Interviewer: What is the target, and where is its binding site?

Designer: It is a STAS domain-containing protein from Pseudomonadota, possibly just one domain of it. The site is mostly helical, mixing hydrophobic, polar and charged side chains.

Interviewer: The target sequence is: MIVLDGSTLRVTAPMVIANAKELLIAGQEKLAAGSGTLQVDLAAVTAVDSSALTVLFAWMRRLQAQGRSLSIVAPPASLLSLAELYGISDLLPLA

The starting minibinder, 94 residues long, is: GEYRVKILKNANGEEVKPTILRAVWTILKDGRIKGLLLLFKDKNGEESYVAGNVIEDIDSEKKIYKLGIASSEILEKLDGSSENDYIIIQLEPQ

The two are predicted to dock like this:
Amino acid sequence: MIVLDGSTLRVTAPMVIANAKELLIAGQEKLAAGSGTLQVDLAAVTAVDSSALTVLFAWMRRLQAQGRSLSIVAPPASLLSLAELYGISDLLPLA
Amino acid sequence: GEYRVKILKNANGEEVKPTILRAVWTILKDGRIKGLLLLFKDKNGEESYVAGNVIEDIDSEKKIYKLGIASSEILEKLDGSSENDYIIIQLEPQ
Repeated sequence: MIVLDGSTLRVTAPMVIANAKELLIAGQEKLAAGSGTLQVDLAAVTAVDSSALTVLFAWMRRLQAQGRSLSIVAPPASLLSLAELYGISDLLPLA
Repeated sequence: GEYRVKILKNANGEEVKPTILRAVWTILKDGRIKGLLLLFKDKNGEESYVAGNVIEDIDSEKKIYKLGIASSEILEKLDGSSENDYIIIQLEPQ
């Protein structure tokens, strides 16, 4: 569902409500160690719903507590459209 | 037709009234509610966002929905809950 490769976290599953709890749990394990900016690579993500924003914001808050930041790589157009619809595009840390 | 969002029960089954500053929802092609983003003020006065998806239409006539929210952390900020991954909401006419 997710793979950590150096400073890049690759999401390999849909970011939808059915998966979101599992994504959060797996991400928290992968985020437990490391330094600097985490690149979250969404190139393999083909489906998103509102839970994708919840997951990304949760990872951002976790990293911020460690003095780290998150950068989104290859966001699907649907994620960007959803953020625009909600009026929160400026909260997404795009690479 | 404008609506405001009322949280009927938190994930612990308790009725709560957080300070909701803004609610934005998405709809399906047939007009049913698909998802919701809430901007709210937590107990410390800090603004936070939560996004959720409708996972069940509890009473479509009264516009009562089960809203799935995947983060126990944000649910705790919203309503003090950590047990479940949902809240029950109602859209009320203004």

How are variants judged?

Designer: Each is compared with the working design, the best so far. All structures and binding outcomes here are computed predictions, not measurements.

Interviewer: By your best estimate, does the binder change Leu37→Val strengthen, weaken or preserve binding?

Designer: It weakens it, by this estimate, so leucine stays. On the binder's third strand, Leu37 rests against target Tyr86. Valine may be too short to do so, though the variant has no reliable bound structure to inspect.

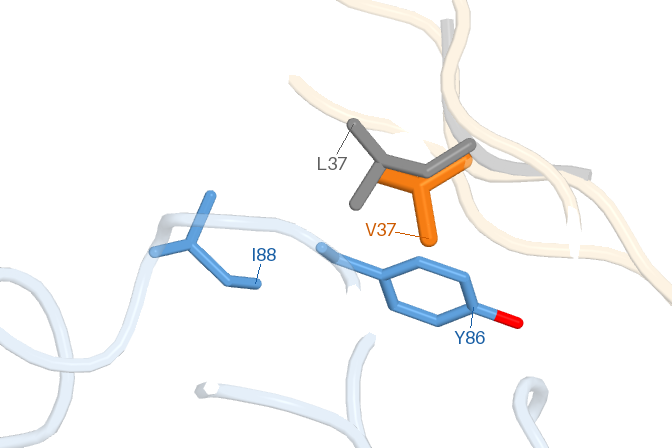
Leu37→Val near target Tyr86 and Ile88, with the old side chain gray, the new one orange and target residues blue. The close-ups each come from a single predicted structure, whose polar contacts are dashed; the discussion ignores those that don't recur across predictions.

Interviewer: Following Ser71→Asp + Glu73→Asp, how does the binder compare with the working design?

Designer: It is predicted to bind better, and both changes are kept. Loop residue Ser71 only grazes the target, whereas Asp71 forms a salt bridge with target Arg61, taking over from Glu73 on the binder's first helix. Asp73 has no lasting contact, and binder Ile74 now meets Arg61. The loop may be the better place for the negative charge.

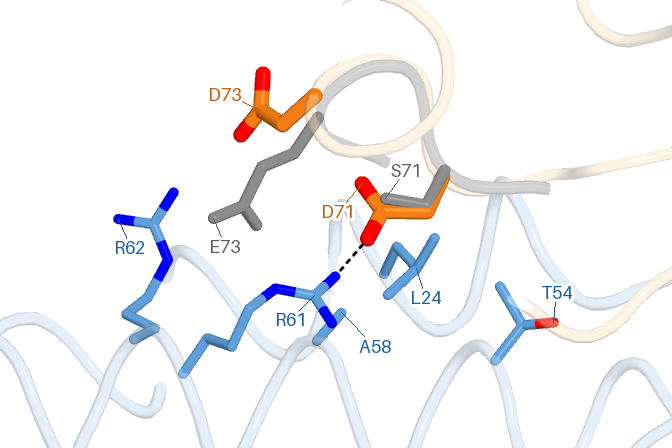
Ser71→Asp + Glu73→Asp, with target Leu24, Thr54, Ala58 and Arg61.

Interviewer: Is binding preserved, improved or reduced following Tyr49→Trp?

Designer: Reduced, in the prediction. Tyr49, on the fourth strand, sits against the target's hydrophobic Phe57, Ile88 and Leu91. Tryptophan loses those contacts, perhaps because its larger rings fit poorly, and binder Asn53 loses a hydrogen bond to target Asp49.

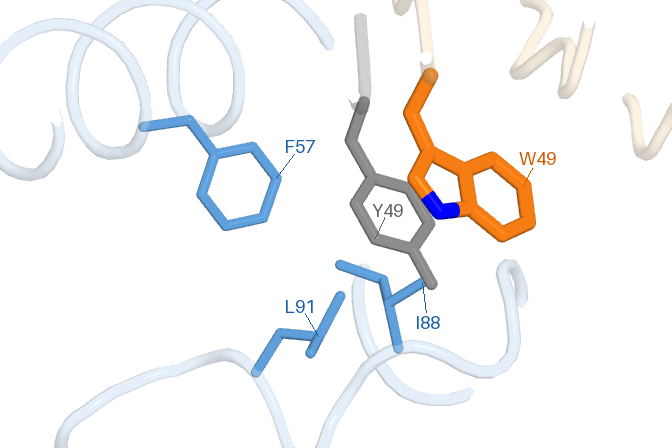
Tyr49→Trp, with target Phe57, Ile88 and Leu91.

Interviewer: Does Gly35→Arg leave binding intact?

Designer: No, it severely impairs predicted binding. Gly35, on the third strand, brushes target Ser50 and Tyr86. With arginine, no dependable complex emerges, suggesting there is little room for a long side chain.

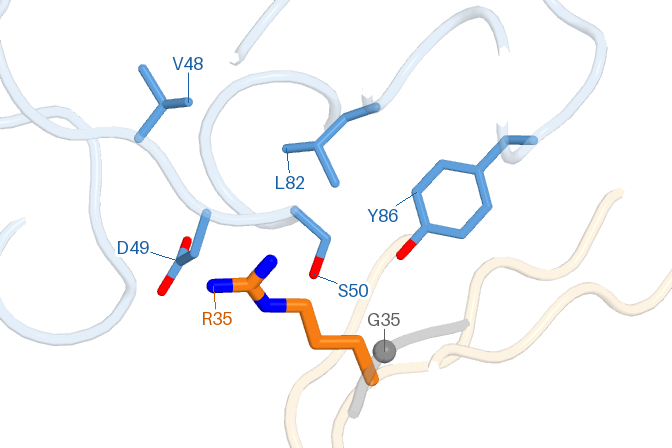
Gly35→Arg, with target Asp49, Ser50, Leu82 and Tyr86.

Interviewer: What is your estimate for Ile74→Tyr?

Designer: It greatly weakens binding, by this estimate. Ile74, on the first helix, leans on target Arg61, while the tyrosine variant cannot be placed with confidence. A bulky ring may not fit there.

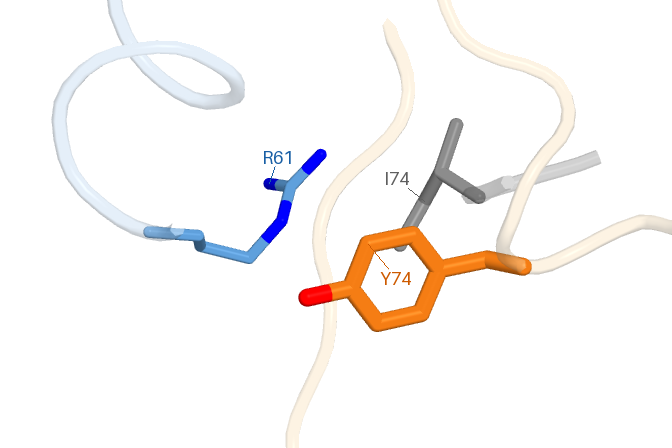
Ile74→Tyr beside target Arg61.

Interviewer: How does Thr26→His compare with the working design?

Designer: It is predicted to bind better and is carried forward. On the second strand, histidine keeps threonine's contacts with target Leu85 and Tyr86 and adds Leu82, so its ring plausibly covers this patch more fully. Binder Val24 also picks up target Leu85, and binder Asp71 reaches target Leu24.

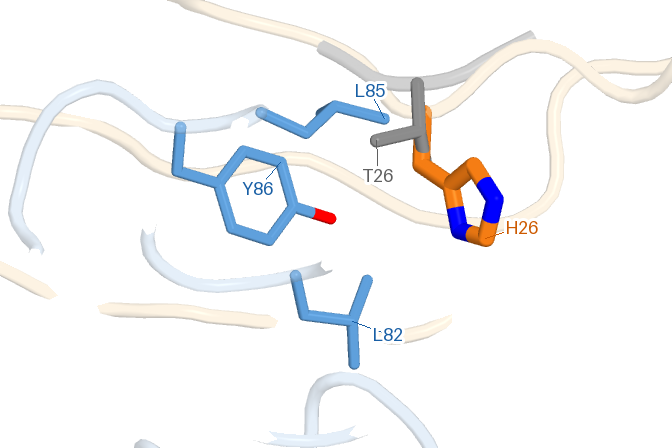
Thr26→His, with target Leu82, Leu85 and Tyr86.

Interviewer: Is binding preserved, improved or reduced following Ser48→Tyr?

Designer: Improved, as modelled, so tyrosine is kept. Ser48, on the fourth strand, has no stable partner, but tyrosine lies against target Arg61, and aromatic rings often pair well with arginine. Binder Val50 gains contact with target Thr54, while binder Val24 lets go of target Leu85.

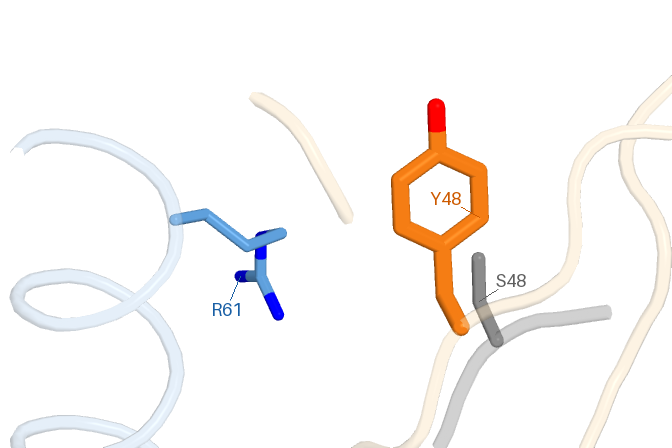
Ser48→Tyr beside target Arg61.

Interviewer: Does His26→Tyr + Gly52→Ile + Asn53→Tyr leave binding intact?

Designer: No, predicted binding falls sharply. Beforehand, His26 covers the patch around target Leu85. On the fourth strand, Gly52 skims target Ser50, and Asn53 hydrogen-bonds to target Asp49 and the Ser51 backbone. Three larger residues may crowd the interface, but no trustworthy arrangement results, and no single change can be blamed.

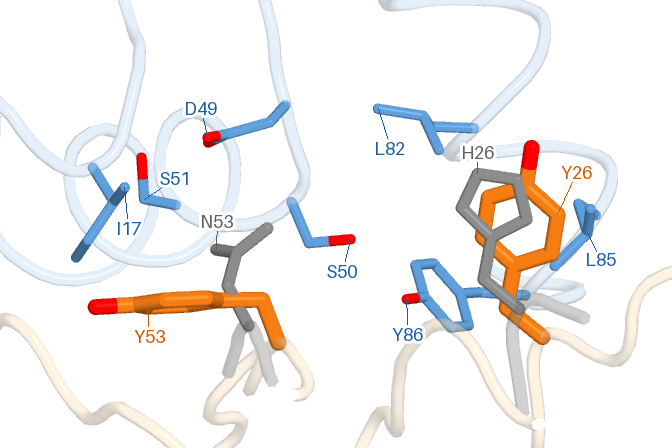
His26→Tyr + Asn53→Tyr, with target Ile17, Asp49, Ser51, Leu85 and Tyr86.

Interviewer: Would you expect Glu2→Arg + Trp25→Ala to strengthen, weaken or preserve binding?

Designer: Strengthen it, by this estimate, and both are kept. Position 2, in a loop, has no steady contact either way, and position 25, on the second strand, still only grazes target Leu85 and Tyr86. The contacts do not explain the gain.

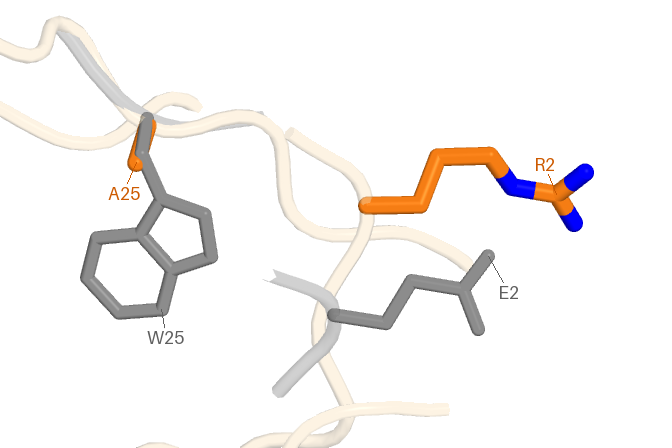
Glu2→Arg + Trp25→Ala, with no target residue close enough to draw.

Interviewer: Following Leu36→Ile + Asn53→Glu + Gln90→Glu, how does the binder compare?

Designer: It is predicted to bind better and becomes the working design. On the third strand, position 36 keeps its backbone hydrogen bond to target Tyr86, and binder Gly35 adds another. Glu53 trades asparagine's hydrogen bonds for one to the target's Ser50 backbone, despite the like charge of target Asp49 nearby. Binder Ile55 gains target Ile17, binder Val50 loses target Thr54, and position 90 stays off the interface. The new contacts may outweigh the repulsion, but the credit cannot be divided.

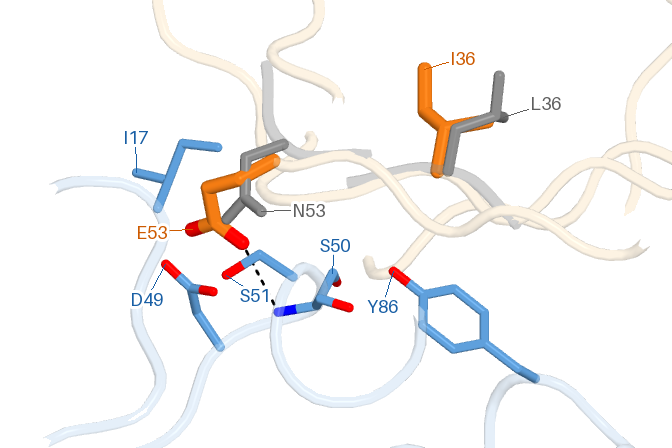
Leu36→Ile + Asn53→Glu, with target Ile17, Asp49, Ser50 and Tyr86.

Interviewer: Is binding preserved, improved or reduced following Glu53→Leu?

Designer: Reduced, in the prediction. Leucine still touches target Ile17 and Asp49 and removes the like charge, but loses the hydrogen bond to target Ser50. Binder His26, Gly35 and Ile55 each lose a contact too. Hydrogen bonding here seems to matter more than avoiding repulsion.

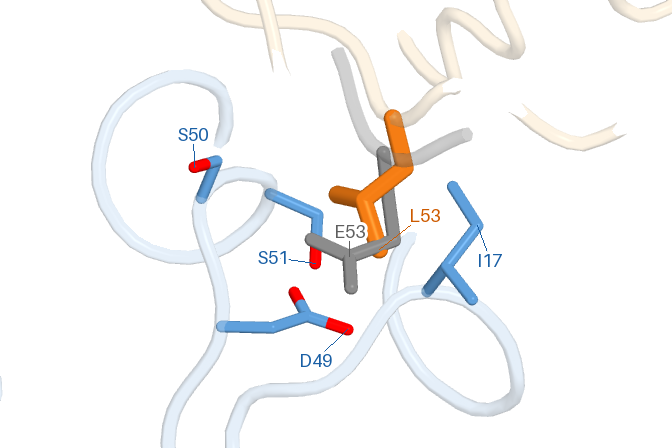
Glu53→Leu, with target Ile17, Asp49, Ser50 and Ser51.

Interviewer: Does Leu37→Lys + Ile55→Leu + Glu83→Asp leave binding intact?

Designer: No, modelled binding is far worse. Lys37 still meets target Tyr86 and Ile88, even hydrogen-bonding to the Tyr86 backbone. Leu55, on the fourth strand, retains target Ile17, and loop position 83 has no steady partner. Putting a charge against hydrophobic residues is a plausible cost, though that change is not isolated.

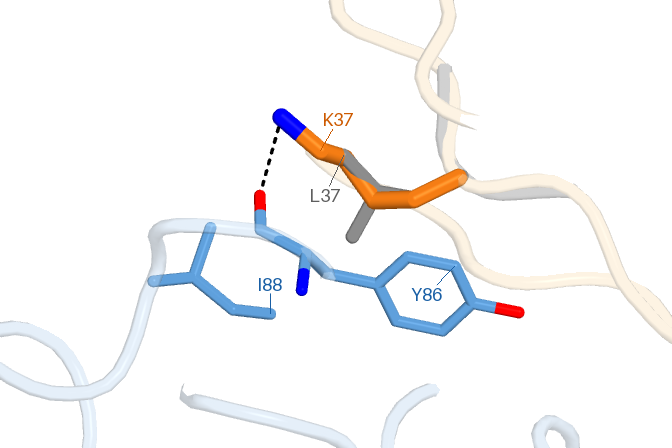
Leu37→Lys, with target Tyr86 and Ile88.

Interviewer: What is your estimate for Arg22→Lys + Tyr48→Gly?

Designer: Weaker binding, by this estimate. Position 22, on the second strand, gives up a faint contact with target Gly87. Gly48 has no ring to lay against target Arg61, and binder Tyr49 loses target Phe57. The missing ring seems the likelier cause, given the result of Ser48→Tyr.

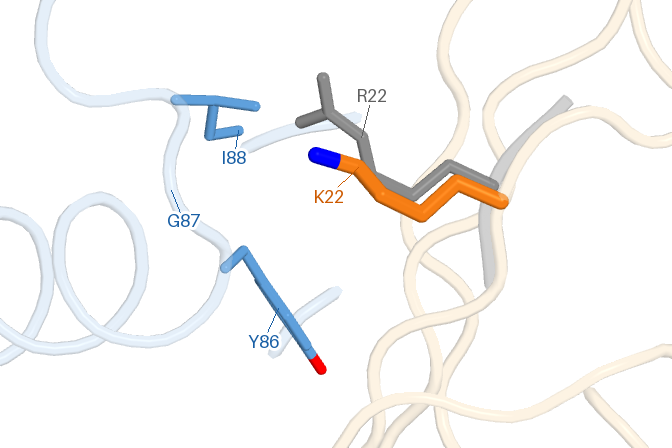
Arg22→Lys, with target Tyr86, Gly87 and Ile88.

Interviewer: How does His26→Leu + Gly68→Trp + Ile74→Gln compare with the working design?

Designer: It is predicted to bind far worse. Positions 26 and 74 keep their partners. On the fifth strand, Gly68 hardly reaches target Ile17, whereas tryptophan spreads across it and its neighbours, including Ala20 and Lys21. Binder Ala70 and Asp85 lose their respective contacts with those two. Tryptophan may act as a wedge, although the other changes could contribute.

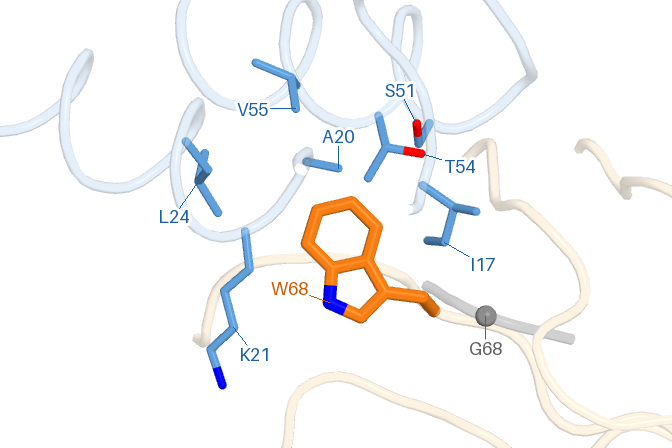
Gly68→Trp, with target Ile17, Ala20, Lys21, Leu24 and Thr54.

Interviewer: Is binding preserved, improved or reduced following Tyr49→Gly + Asp85→Ala?

Designer: Reduced, as computed. Gly49 abandons target Phe57, Ile88 and Leu91, and loop position 85 loses its salt bridge to target Lys21. Binder Tyr48 also slips off target Arg61. Any of these losses could matter.

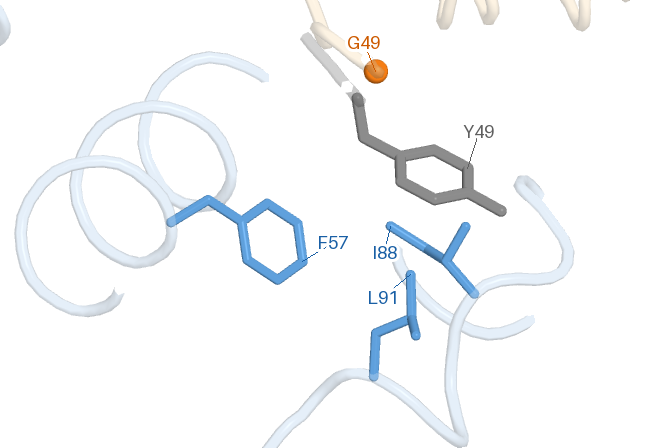
Tyr49→Gly, with target Phe57, Ile88 and Leu91.

Interviewer: Does Ile74→Trp leave binding intact?

Designer: No, it impairs predicted binding. Isoleucine's contact with target Arg61 disappears. Together with the tyrosine variant, this suggests that large aromatic residues suit this helix position poorly.

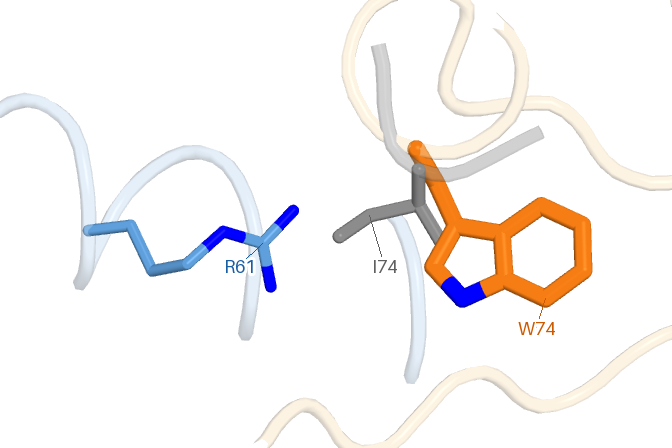
Ile74→Trp beside target Arg61.

Interviewer: Would you expect Gly35→Glu + Ala70→Ile to strengthen, weaken or preserve binding?

Designer: Weaken it greatly, by this estimate. Glu35 hydrogen-bonds to target Ser50 but brings negative charge near target Asp49, and binder positions 35 and 36 both lose their backbone bonds to target Tyr86. In its loop, Ile70 extends beyond alanine's partner, target Ala20, to surrounding residues. Either change could be responsible, though Gly35→Arg also points to a need for glycine.

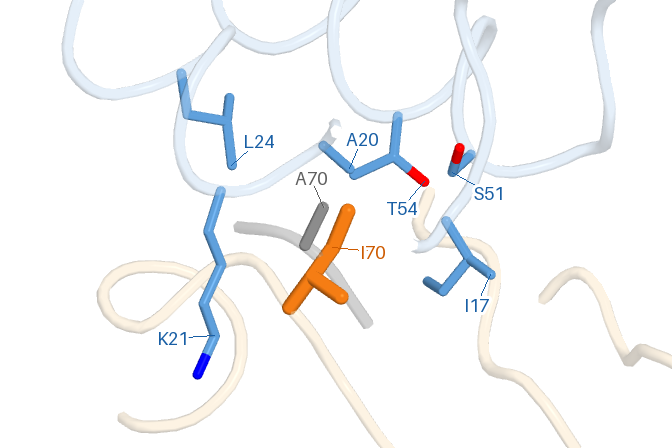
Ala70→Ile, with target Ile17, Ala20, Lys21, Leu24 and Thr54.

Interviewer: Which design is best overall?

Designer: The one carrying Glu2→Arg + Trp25→Ala + Thr26→His + Leu36→Ile + Ser48→Tyr + Asn53→Glu + Ser71→Asp + Glu73→Asp + Gln90→Glu. It is predicted to bind far better than the start, with a confidently modelled interface.

Its sequence is: GRYRVKILKNANGEEVKPTILRAVAHILKDGRIKGILLLFKDKNGEEYYVAGEVIEDIDSEKKIYKLGIADSDILEKLDGSSENDYIIIELEPQ

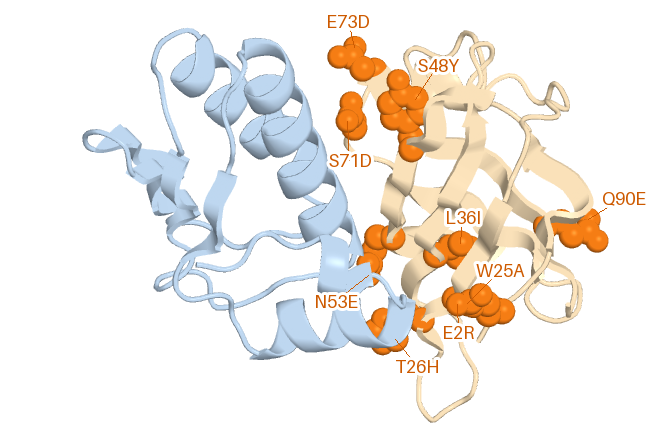
The final complex, with the target pale blue, the binder pale orange and side chains that differ from the start as orange spheres.

Interviewer: What does this target want from a binder?

Designer: The predictions favor surrounding target Tyr86 with backbone hydrogen bonds from binder Gly35 and Ile36, the ring of His26 and the hydrophobic Leu37. Binder Tyr49 suits the hydrophobic patch of target Phe57, Ile88 and Leu91. Around target Arg61, they favor an aromatic ring at binder position 48, an acid at 71 and isoleucine at 74. They also favor a hydrogen-bonding side chain at binder position 53 and, less certainly, an acid at 85 facing target Lys21.

On the binder, they argue against long side chains at 35, valine at 37, tryptophan at 49 and large rings at 74. Charge at 37 and bulk at 52, 68 or 70 are suspect too, though seen only alongside other changes. Touching more of the target does not by itself improve predicted binding.